# Mutating a nanobody against a DeoR family regulator

The target was a DeoR family transcriptional regulator from Candidatus Arthromitus: MQWYNYLFDKVVSILKISKKIINTRRGKILMEIQTSDKVFVNTLSKKLKVSPLTIRRDLQVLEDNGFIERFYGGAKFKNKNLYIKERKDYIDSIAKIASNYVEDNDIIFVNTSKITLKMLEYIHNKNVNVITNNANAILINNPNISVILTGGDLNTNKKSLTGELAVRTLNNIIATKCFLGCSGITTNGFTSIIPQEACVNECMIKRCIGNVFILAETSKIGRECNFLSGTINMINTLITDSSPSDELINIQKKGIKIIYSH

The starting binder was a nanobody, numbered here sequentially along its chain: QVQLVESGGALVQPGGSLRLSCAASGFEFSINNFRWYRQAPGKEREWVAGISASESLTSYEDSVKGRFTISRDDARNTVYLQMNSLKPEDTAVYYCAKYDDLPGGGPGYYWGQGTQVTVSS

In silico complex, binder last:
């Protein structure tokens, strides 16, 4: 019941739906999707004790309202950010490992990602200069770091700073380490969904003279998005919560050190 | 055209020293950062060291810290890698690299042809 209450609060908060709706059959379907990547009509029919036709109607209403995507025999969340893996806190596991590579008096670049931001909370007993385009860095209360925001154009949805002024700021700084999240990483390199973020990421790598770390959860491995942030030979280390896979083996064969957070 | 030419690779005994050179031409040397990479037989290329333009900031891979020193001479357009206390695991082809910022070039590193370092008794 504790995980059910946790999921209940998450669904209410993320989807901005009322408690009345969440206790309905359709609310229970959303709760089930929250704990799994996908749900299936036949499984829901048995669990909720209604016909498969009733489940298909419920899924159609949920799809029409923009909460889910249907596929043959089932459904998943329309926005993958609403999916919560049963294995929690890959953000913490990757961030904690990454923070161990930060050294006293380092000058580091940190881009806009949940993992790289969380890493800043784990830096202890050091004096570190952090240059970041992540506007959410204002929320970090850590006396071990001094933060310089790049400035530039604020994307209010992503809370990232990009554009000419961000790039100009980075071009006047040299970092000894670089910690970057990504939208995808393959043997070709790492990519972003947004070209302005890819430009900032490229500049951070260009202005870094030391180790370039990519921090990527499992879902980013083997994914290639539209905008290249850097080719594979511009990366040195990948920290991931993934288990070994053929894609990770192929990335490692390109000269990338892989650190498993689990 | 951009050129990076590595030299100074040799056969040395364990505990020995070498200095590698990377002669650069075809671009503005003084504003560029440089890196050394190495590739052991049957292994992938790995980063070794980096040096900033005019500020002389340096960074090293953990296995070479305290043994290797990267440096630059802007008057000679040359990057150096001083390697001391050499070990058999340092055996590799060593490459000099810079980020390619030429007009019409894609993102990535430009590489030299490499120089062979062999550490064996």

All structures and binding effects described here were computed, not measured.

On one side of the site, binder CDR1 and CDR2 met target Ile174 and the loop around Ile209. On the other, CDR3 lay against target Glu202, Lys206 and Met234, all in helices. From the binder framework, Trp47, Glu44 and Lys65 reached target Gly210, Lys254 and Glu103, respectively.

## Gly50Arg, Ser52Leu and Ser59Thr

Binder Gly50 grazed target Ile209, both serines rested against it, and Ser52 also met target Ile174. The mutant was predicted to engage the target far less strongly than the starting design did. No reliable pose emerged, perhaps because the larger side chains crowded Ile209. The starting sequence remained the working design.

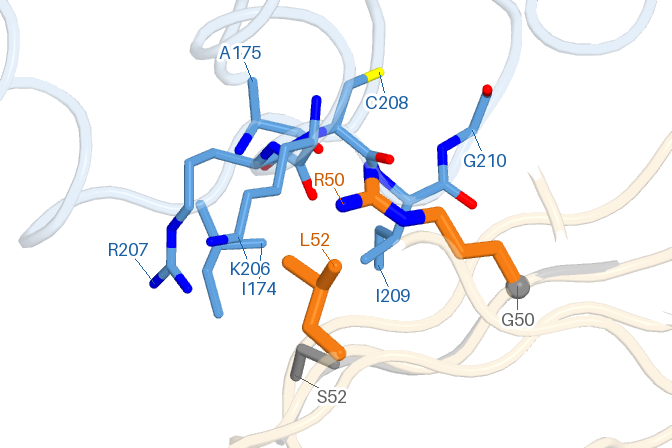
Ser52Leu and Gly50Arg are laid onto the earlier pose near target Ile174 and Ile209, with old side chains gray, new ones orange and target residues blue. Throughout, dashed lines are the polar contacts of just the one model drawn; the text follows the consensus of the predictions, so the two can differ.

## Tyr99Trp and Tyr109Trp

Binder Tyr99 hydrogen-bonded to target Glu202 and touched Lys206 and Met234, while binder Tyr109 lay against target Asn233 and Met234. With both mutations, binding would probably be severely compromised. The mutant could not be placed confidently, suggesting that at least one indole ring fitted poorly.

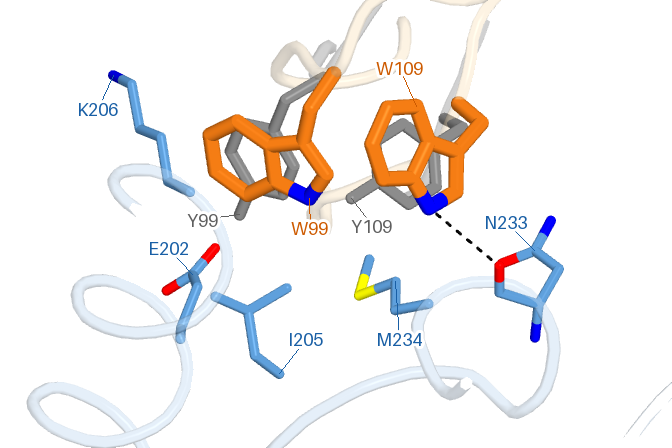
Tyr99Trp and Tyr109Trp appear with target Glu202, Lys206 and Met234.

## Tyr99Trp and Asp101Glu

Binder Tyr99 donated or accepted a hydrogen bond at target Glu202, and binder Asp101 formed a salt bridge with target Lys206. These mutations boosted predicted affinity, and the mutant became the working design.

Trp99 lost the hydrogen bond but covered target Glu202, Ile205, Lys206 and Met234. Glu101 had no lasting partner, and binder Tyr109 loosened against target Asn233. The broader nonpolar surface of tryptophan plausibly outweighed these losses, although neither mutation was tested alone.

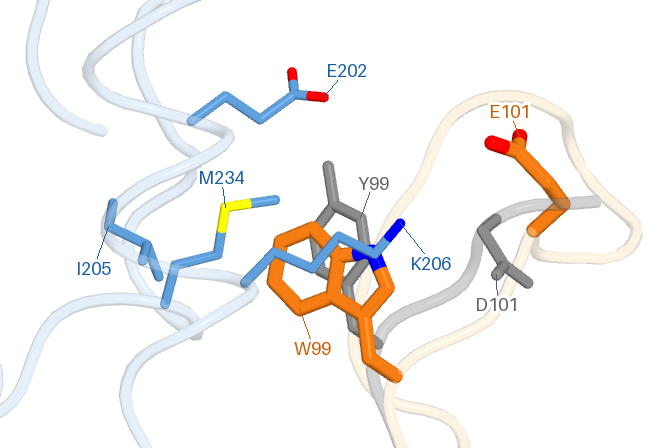
Tyr99Trp and Asp101Glu appear with target Glu202, Ile205, Lys206 and Met234.

## Pro107Ser and Tyr109Trp

Binder Pro107 rested on target Glu202, and binder Tyr109 brushed target Ile205, Cys208, Asn233 and Met234. In the model, this mutant engaged the target far less strongly than the working design did. Its placement was uncertain, possibly because position 109 lacked room for tryptophan.

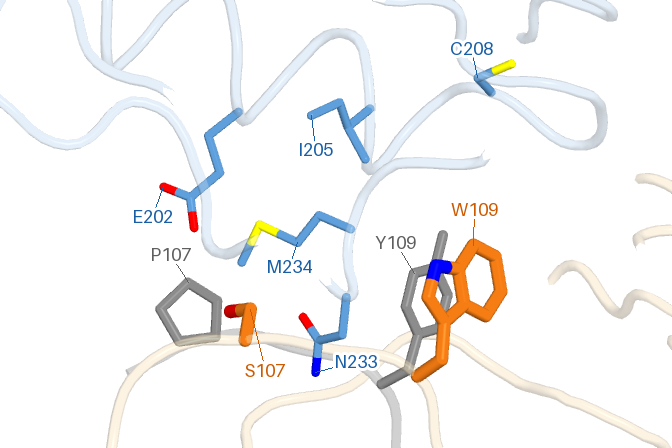
Tyr109Trp and Pro107Ser appear with target Glu202, Asn233 and Met234.

## Glu28Ile, Pro103Trp and Pro107Ser

Of these binder residues, only Pro107 held a steady contact, with target Glu202. If the mutations were made, binding would probably be compromised. Ile28 and Trp103 found no partner, Ser107 skimmed target Glu202 and Met234, and binder Glu101 gained a salt bridge to target Lys206. These contacts did not readily explain the decline.

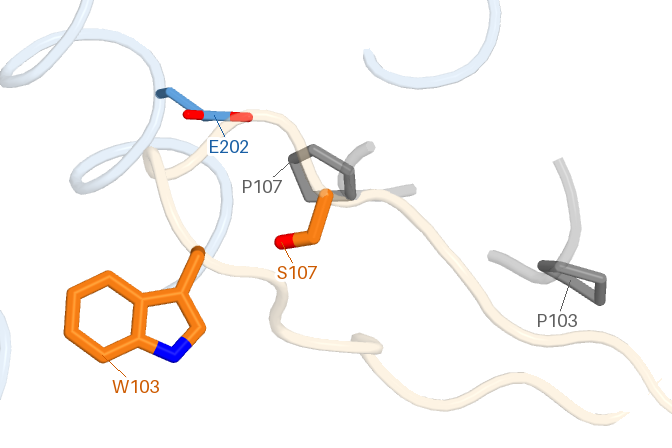
Pro107Ser and Pro103Trp appear with target Glu202.

## Leu57Glu and Pro107Ala

Binder Leu57 and Pro107 lay against target Ile174 and Glu202, respectively. The mutations sharply reduced predicted affinity and left no dependable pose. A carboxylate beside isoleucine may have been costly, since it would shed water without gaining a polar partner.

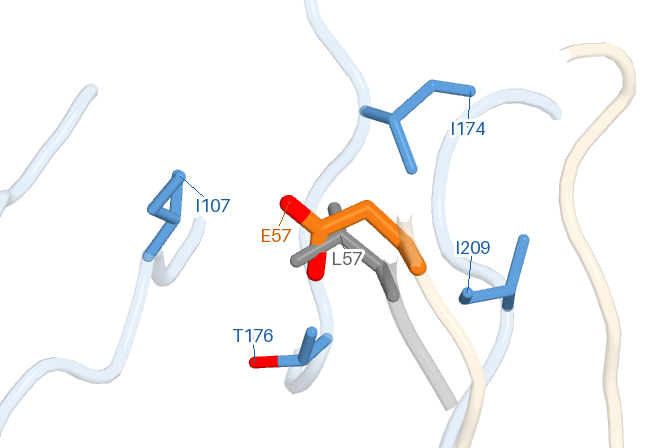
Leu57Glu appears with target Ile107, Ile174 and Thr176.

## Trp99Glu, Pro107Lys and Gly108Ile

Binder Trp99 covered the target's helical patch, where binder Pro107 met Glu202 and binder Gly108 grazed Met234. The mutant was computed to bind far more weakly than the working design. It had no convincing pose; losing the aromatic surface or reshaping CDR3 could have been responsible.

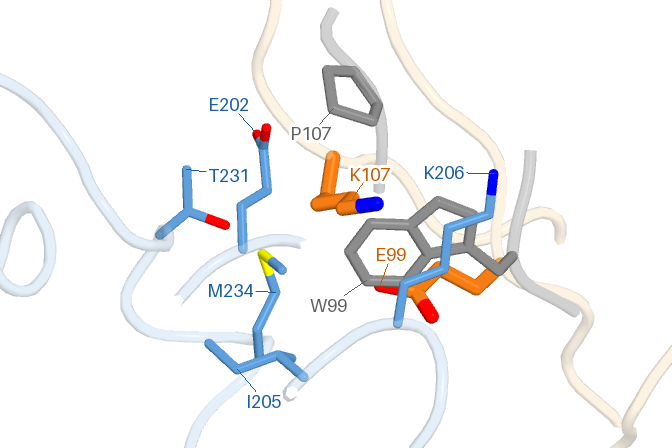
Pro107Lys and Trp99Glu appear with target Glu202, Lys206 and Met234.

## Ser52Ile and Leu57Phe

Binder Ser52 lightly touched target Ile174 and Ile209, and binder Leu57 leaned on Ile174. With these mutations, binding would probably suffer greatly. No trustworthy complex resulted. Although both replacements were nonpolar, their shapes may not have suited the target isoleucines.

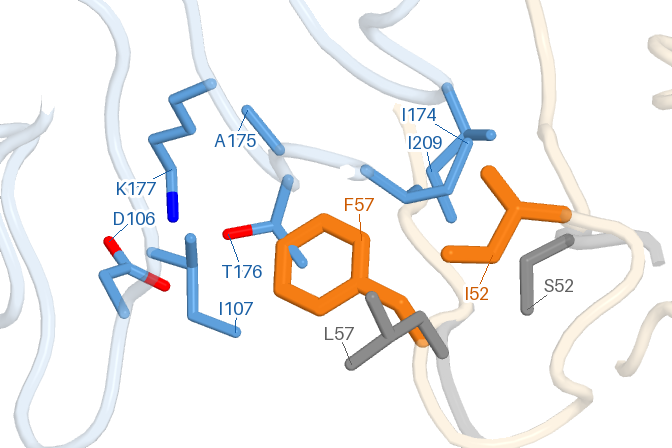
Leu57Phe and Ser52Ile are laid onto the earlier pose near target Ile174 and Ile209.

## Ser52Ile and Trp99Val

Binder Ser52 bordered target Ile174 and Ile209, while binder Trp99 spanned the helical patch. The mutations heavily compromised modelled affinity, leaving the pose unresolved. Valine was perhaps too short to replace the indole, and isoleucine too bulky to replace serine.

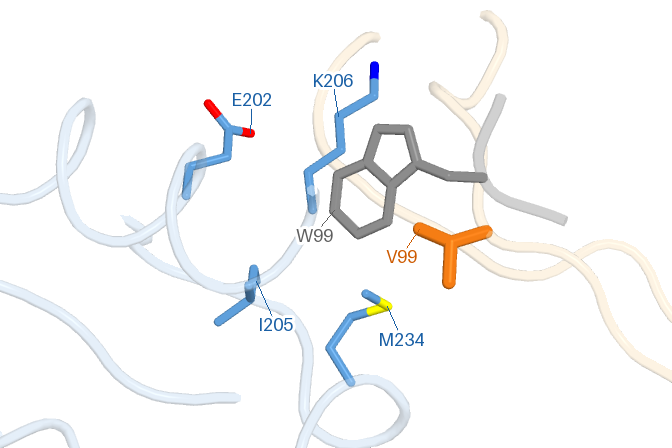
Trp99Val appears with target Ile205, Lys206 and Met234.

## Asn33Tyr, Gly108Glu and Tyr109His

Binder Asn33 sat against target Ile209, and the light contacts of binder Gly108 and Tyr109 included target Met234. Predicted engagement was far weaker than in the working design. Without a reliable pose, crowding at position 33 or 108 remained only a possible explanation.

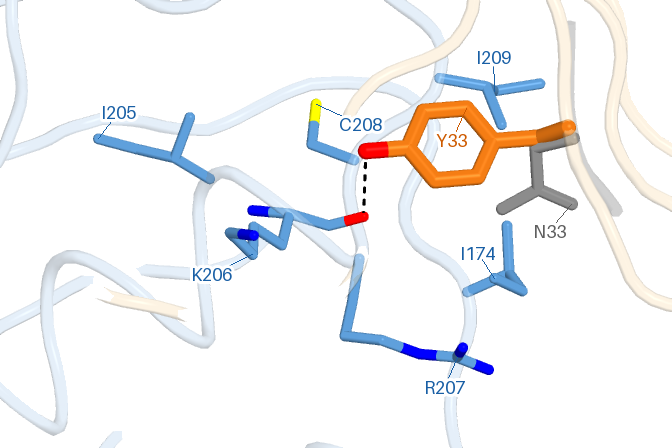
Asn33Tyr appears with target Ile174 and Ile209.

## Phe34Met, Leu57Tyr and Tyr109Trp

Binder Phe34 had no steady target contact, whereas Leu57 met target Ile174 and Tyr109 skirted the helical patch. If these mutations were made, binding would probably be greatly impaired. The pose was uncertain, as in the earlier Tyr109Trp mutants, which strengthened suspicion of that mutation.

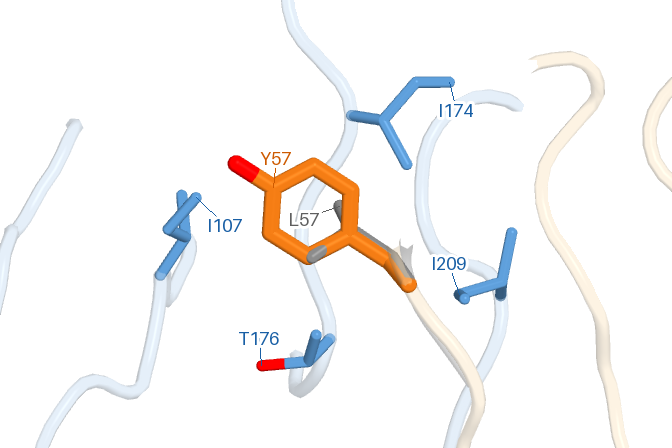
Leu57Tyr is laid onto the earlier pose near target Ile107 and Ile174.

## Arg35Trp, Ser52Phe and Tyr109Phe

Binder Arg35 hydrogen-bonded to the backbone of target Cys208 and Gly210, while binder Ser52 and Tyr109 made only glancing contacts. The mutations cut predicted affinity steeply, and no credible pose remained. Tryptophan probably could not reproduce the hydrogen bonding of arginine, though either phenylalanine might also have contributed.

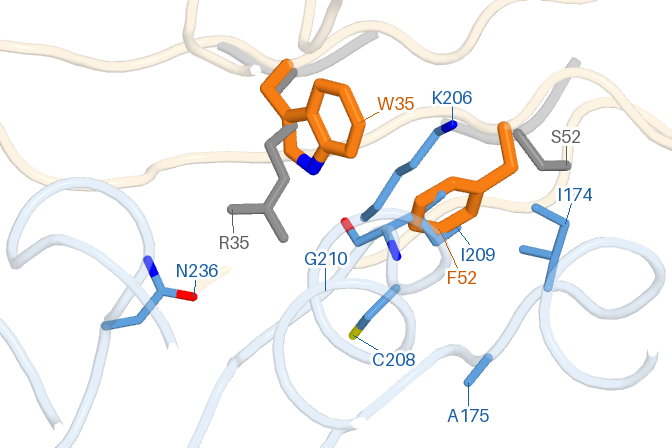
Arg35Trp and Ser52Phe are laid onto the earlier pose near target Cys208, Ile209 and Gly210.

## Trp99Lys and Gly108Val

Binder Trp99 lay across the patch containing target Lys206, and binder Gly108 just reached target Met234. The mutant was expected to bind far less strongly than the working design and had no clear pose. Lysine may have repelled target Lys206, or valine may have strained a backbone shape that glycine allowed.

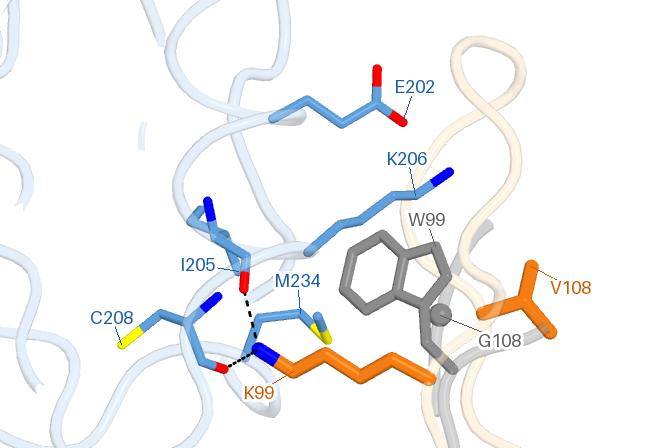
Trp99Lys and Gly108Val appear with target Glu202, Lys206 and Met234.

## Glu28Ile, Pro107Ser and Tyr109Trp

Binder Glu28 lacked a stable partner, Pro107 touched target Glu202, and Tyr109 edged the helical patch. With these mutations, binding would probably fall drastically. Placement was unreliable. Because the first two mutations had earlier retained a pose, Tyr109Trp was the likeliest cause.

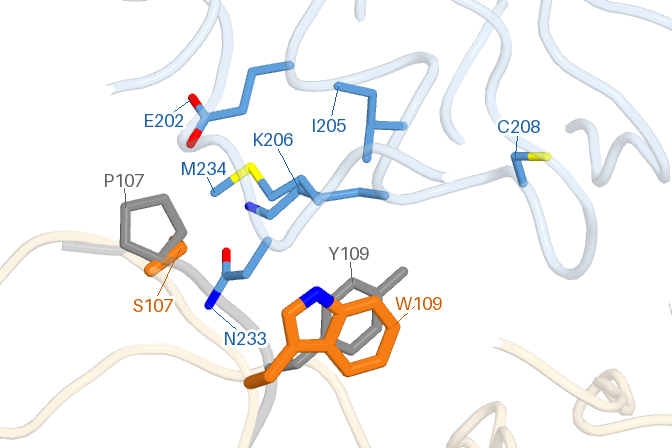
Tyr109Trp and Pro107Ser appear with target Glu202, Ile205 and Met234.

## Ser52Tyr, Ser59Gln and Trp99Ile

Binder Ser52 and Ser59 adjoined target Ile209, while binder Trp99 covered the helical patch. The mutations greatly weakened computed affinity and gave no secure pose. Added bulk in CDR2 and a smaller residue at 99 may have disturbed both sides of the interface.

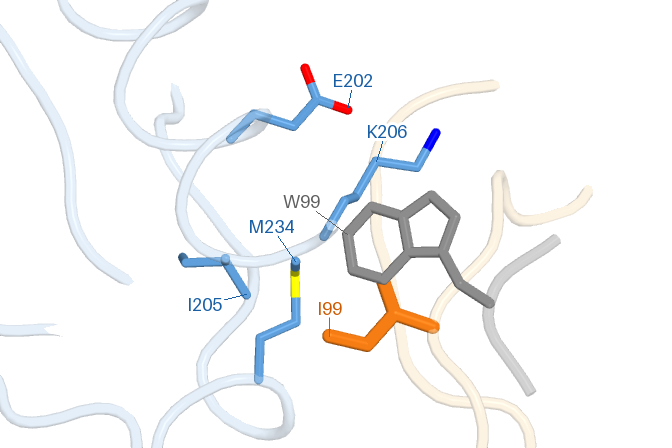
Trp99Ile appears with target Glu202, Ile205 and Met234.

## Leu102Ser, Pro103Ser and Pro107Ser

Binder Leu102 and Pro103 made no lasting target contact, and Pro107 rested on target Glu202. The mutant was predicted to engage the target more strongly than the working design did, and replaced it.

Ser102 and Ser103 stayed unengaged, Ser107 brushed target Glu202 and Met234, and binder Glu101 gained a salt bridge to target Lys206. That bridge had also appeared in the weaker Pro103Trp mutant, so it could not alone explain the gain. A more polar, flexible CDR3 may have settled more easily.

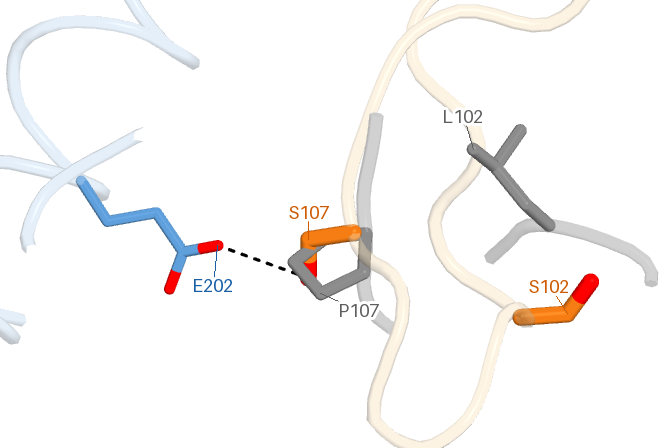
Pro107Ser and Leu102Ser appear with target Glu202.

## Phe34Met, Leu57Tyr and Asp100Gln

Binder Leu57 now nestled against target Ile107, Ile174 and Thr176, while binder Phe34 and Asp100 had no steady target contacts. If these mutations were made, binding would probably be weakened. Tyr57 kept both isoleucines but lost Thr176, and Met34 and Gln100 added no contacts. The flat ring perhaps fitted less well, although the other mutations could have acted indirectly.

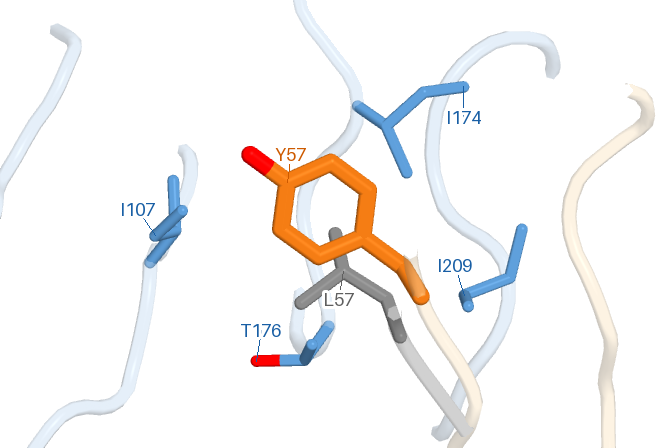
Leu57Tyr appears with target Ile107, Ile174 and Thr176.

## The final design

The best design carried Tyr99Trp, Asp101Glu, Leu102Ser, Pro103Ser and Pro107Ser: QVQLVESGGALVQPGGSLRLSCAASGFEFSINNFRWYRQAPGKEREWVAGISASESLTSYEDSVKGRFTISRDDARNTVYLQMNSLKPEDTAVYYCAKWDESSGGGSGYYWGQGTQVTVSS

Its predicted binding was far better than that of the starting design, with moderate confidence in the modelled interface.

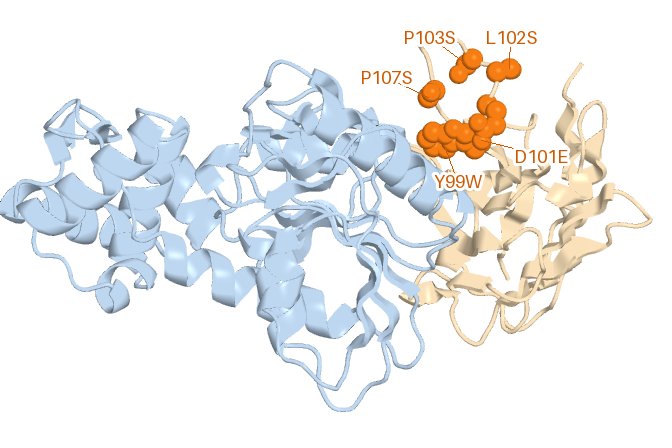
The final complex shows the target in pale blue, the binder in pale orange and the mutated side chains as orange spheres.

## What the target wants from a binder

The predictions favored a broad aromatic side chain at binder position 99, covering target Glu202, Ile205, Lys206 and Met234, with an acid at 101 to pair with Lys206. Serines at binder positions 102, 103 and 107 were favored as a group.

They also favored keeping binder Arg35 for backbone hydrogen bonds, Asn33 and a small Ser52 beside target Ile209, and an aliphatic Leu57 against target Ile174. Framework Trp47, Glu44 and Lys65 contributed contacts but were never varied.

Every mutant that enlarged binder Ser52, replaced Gly108 or Tyr109, or put a nonaromatic residue at 99 was predicted to bind far worse. These are the changes to avoid, although each was tested only in combination with others.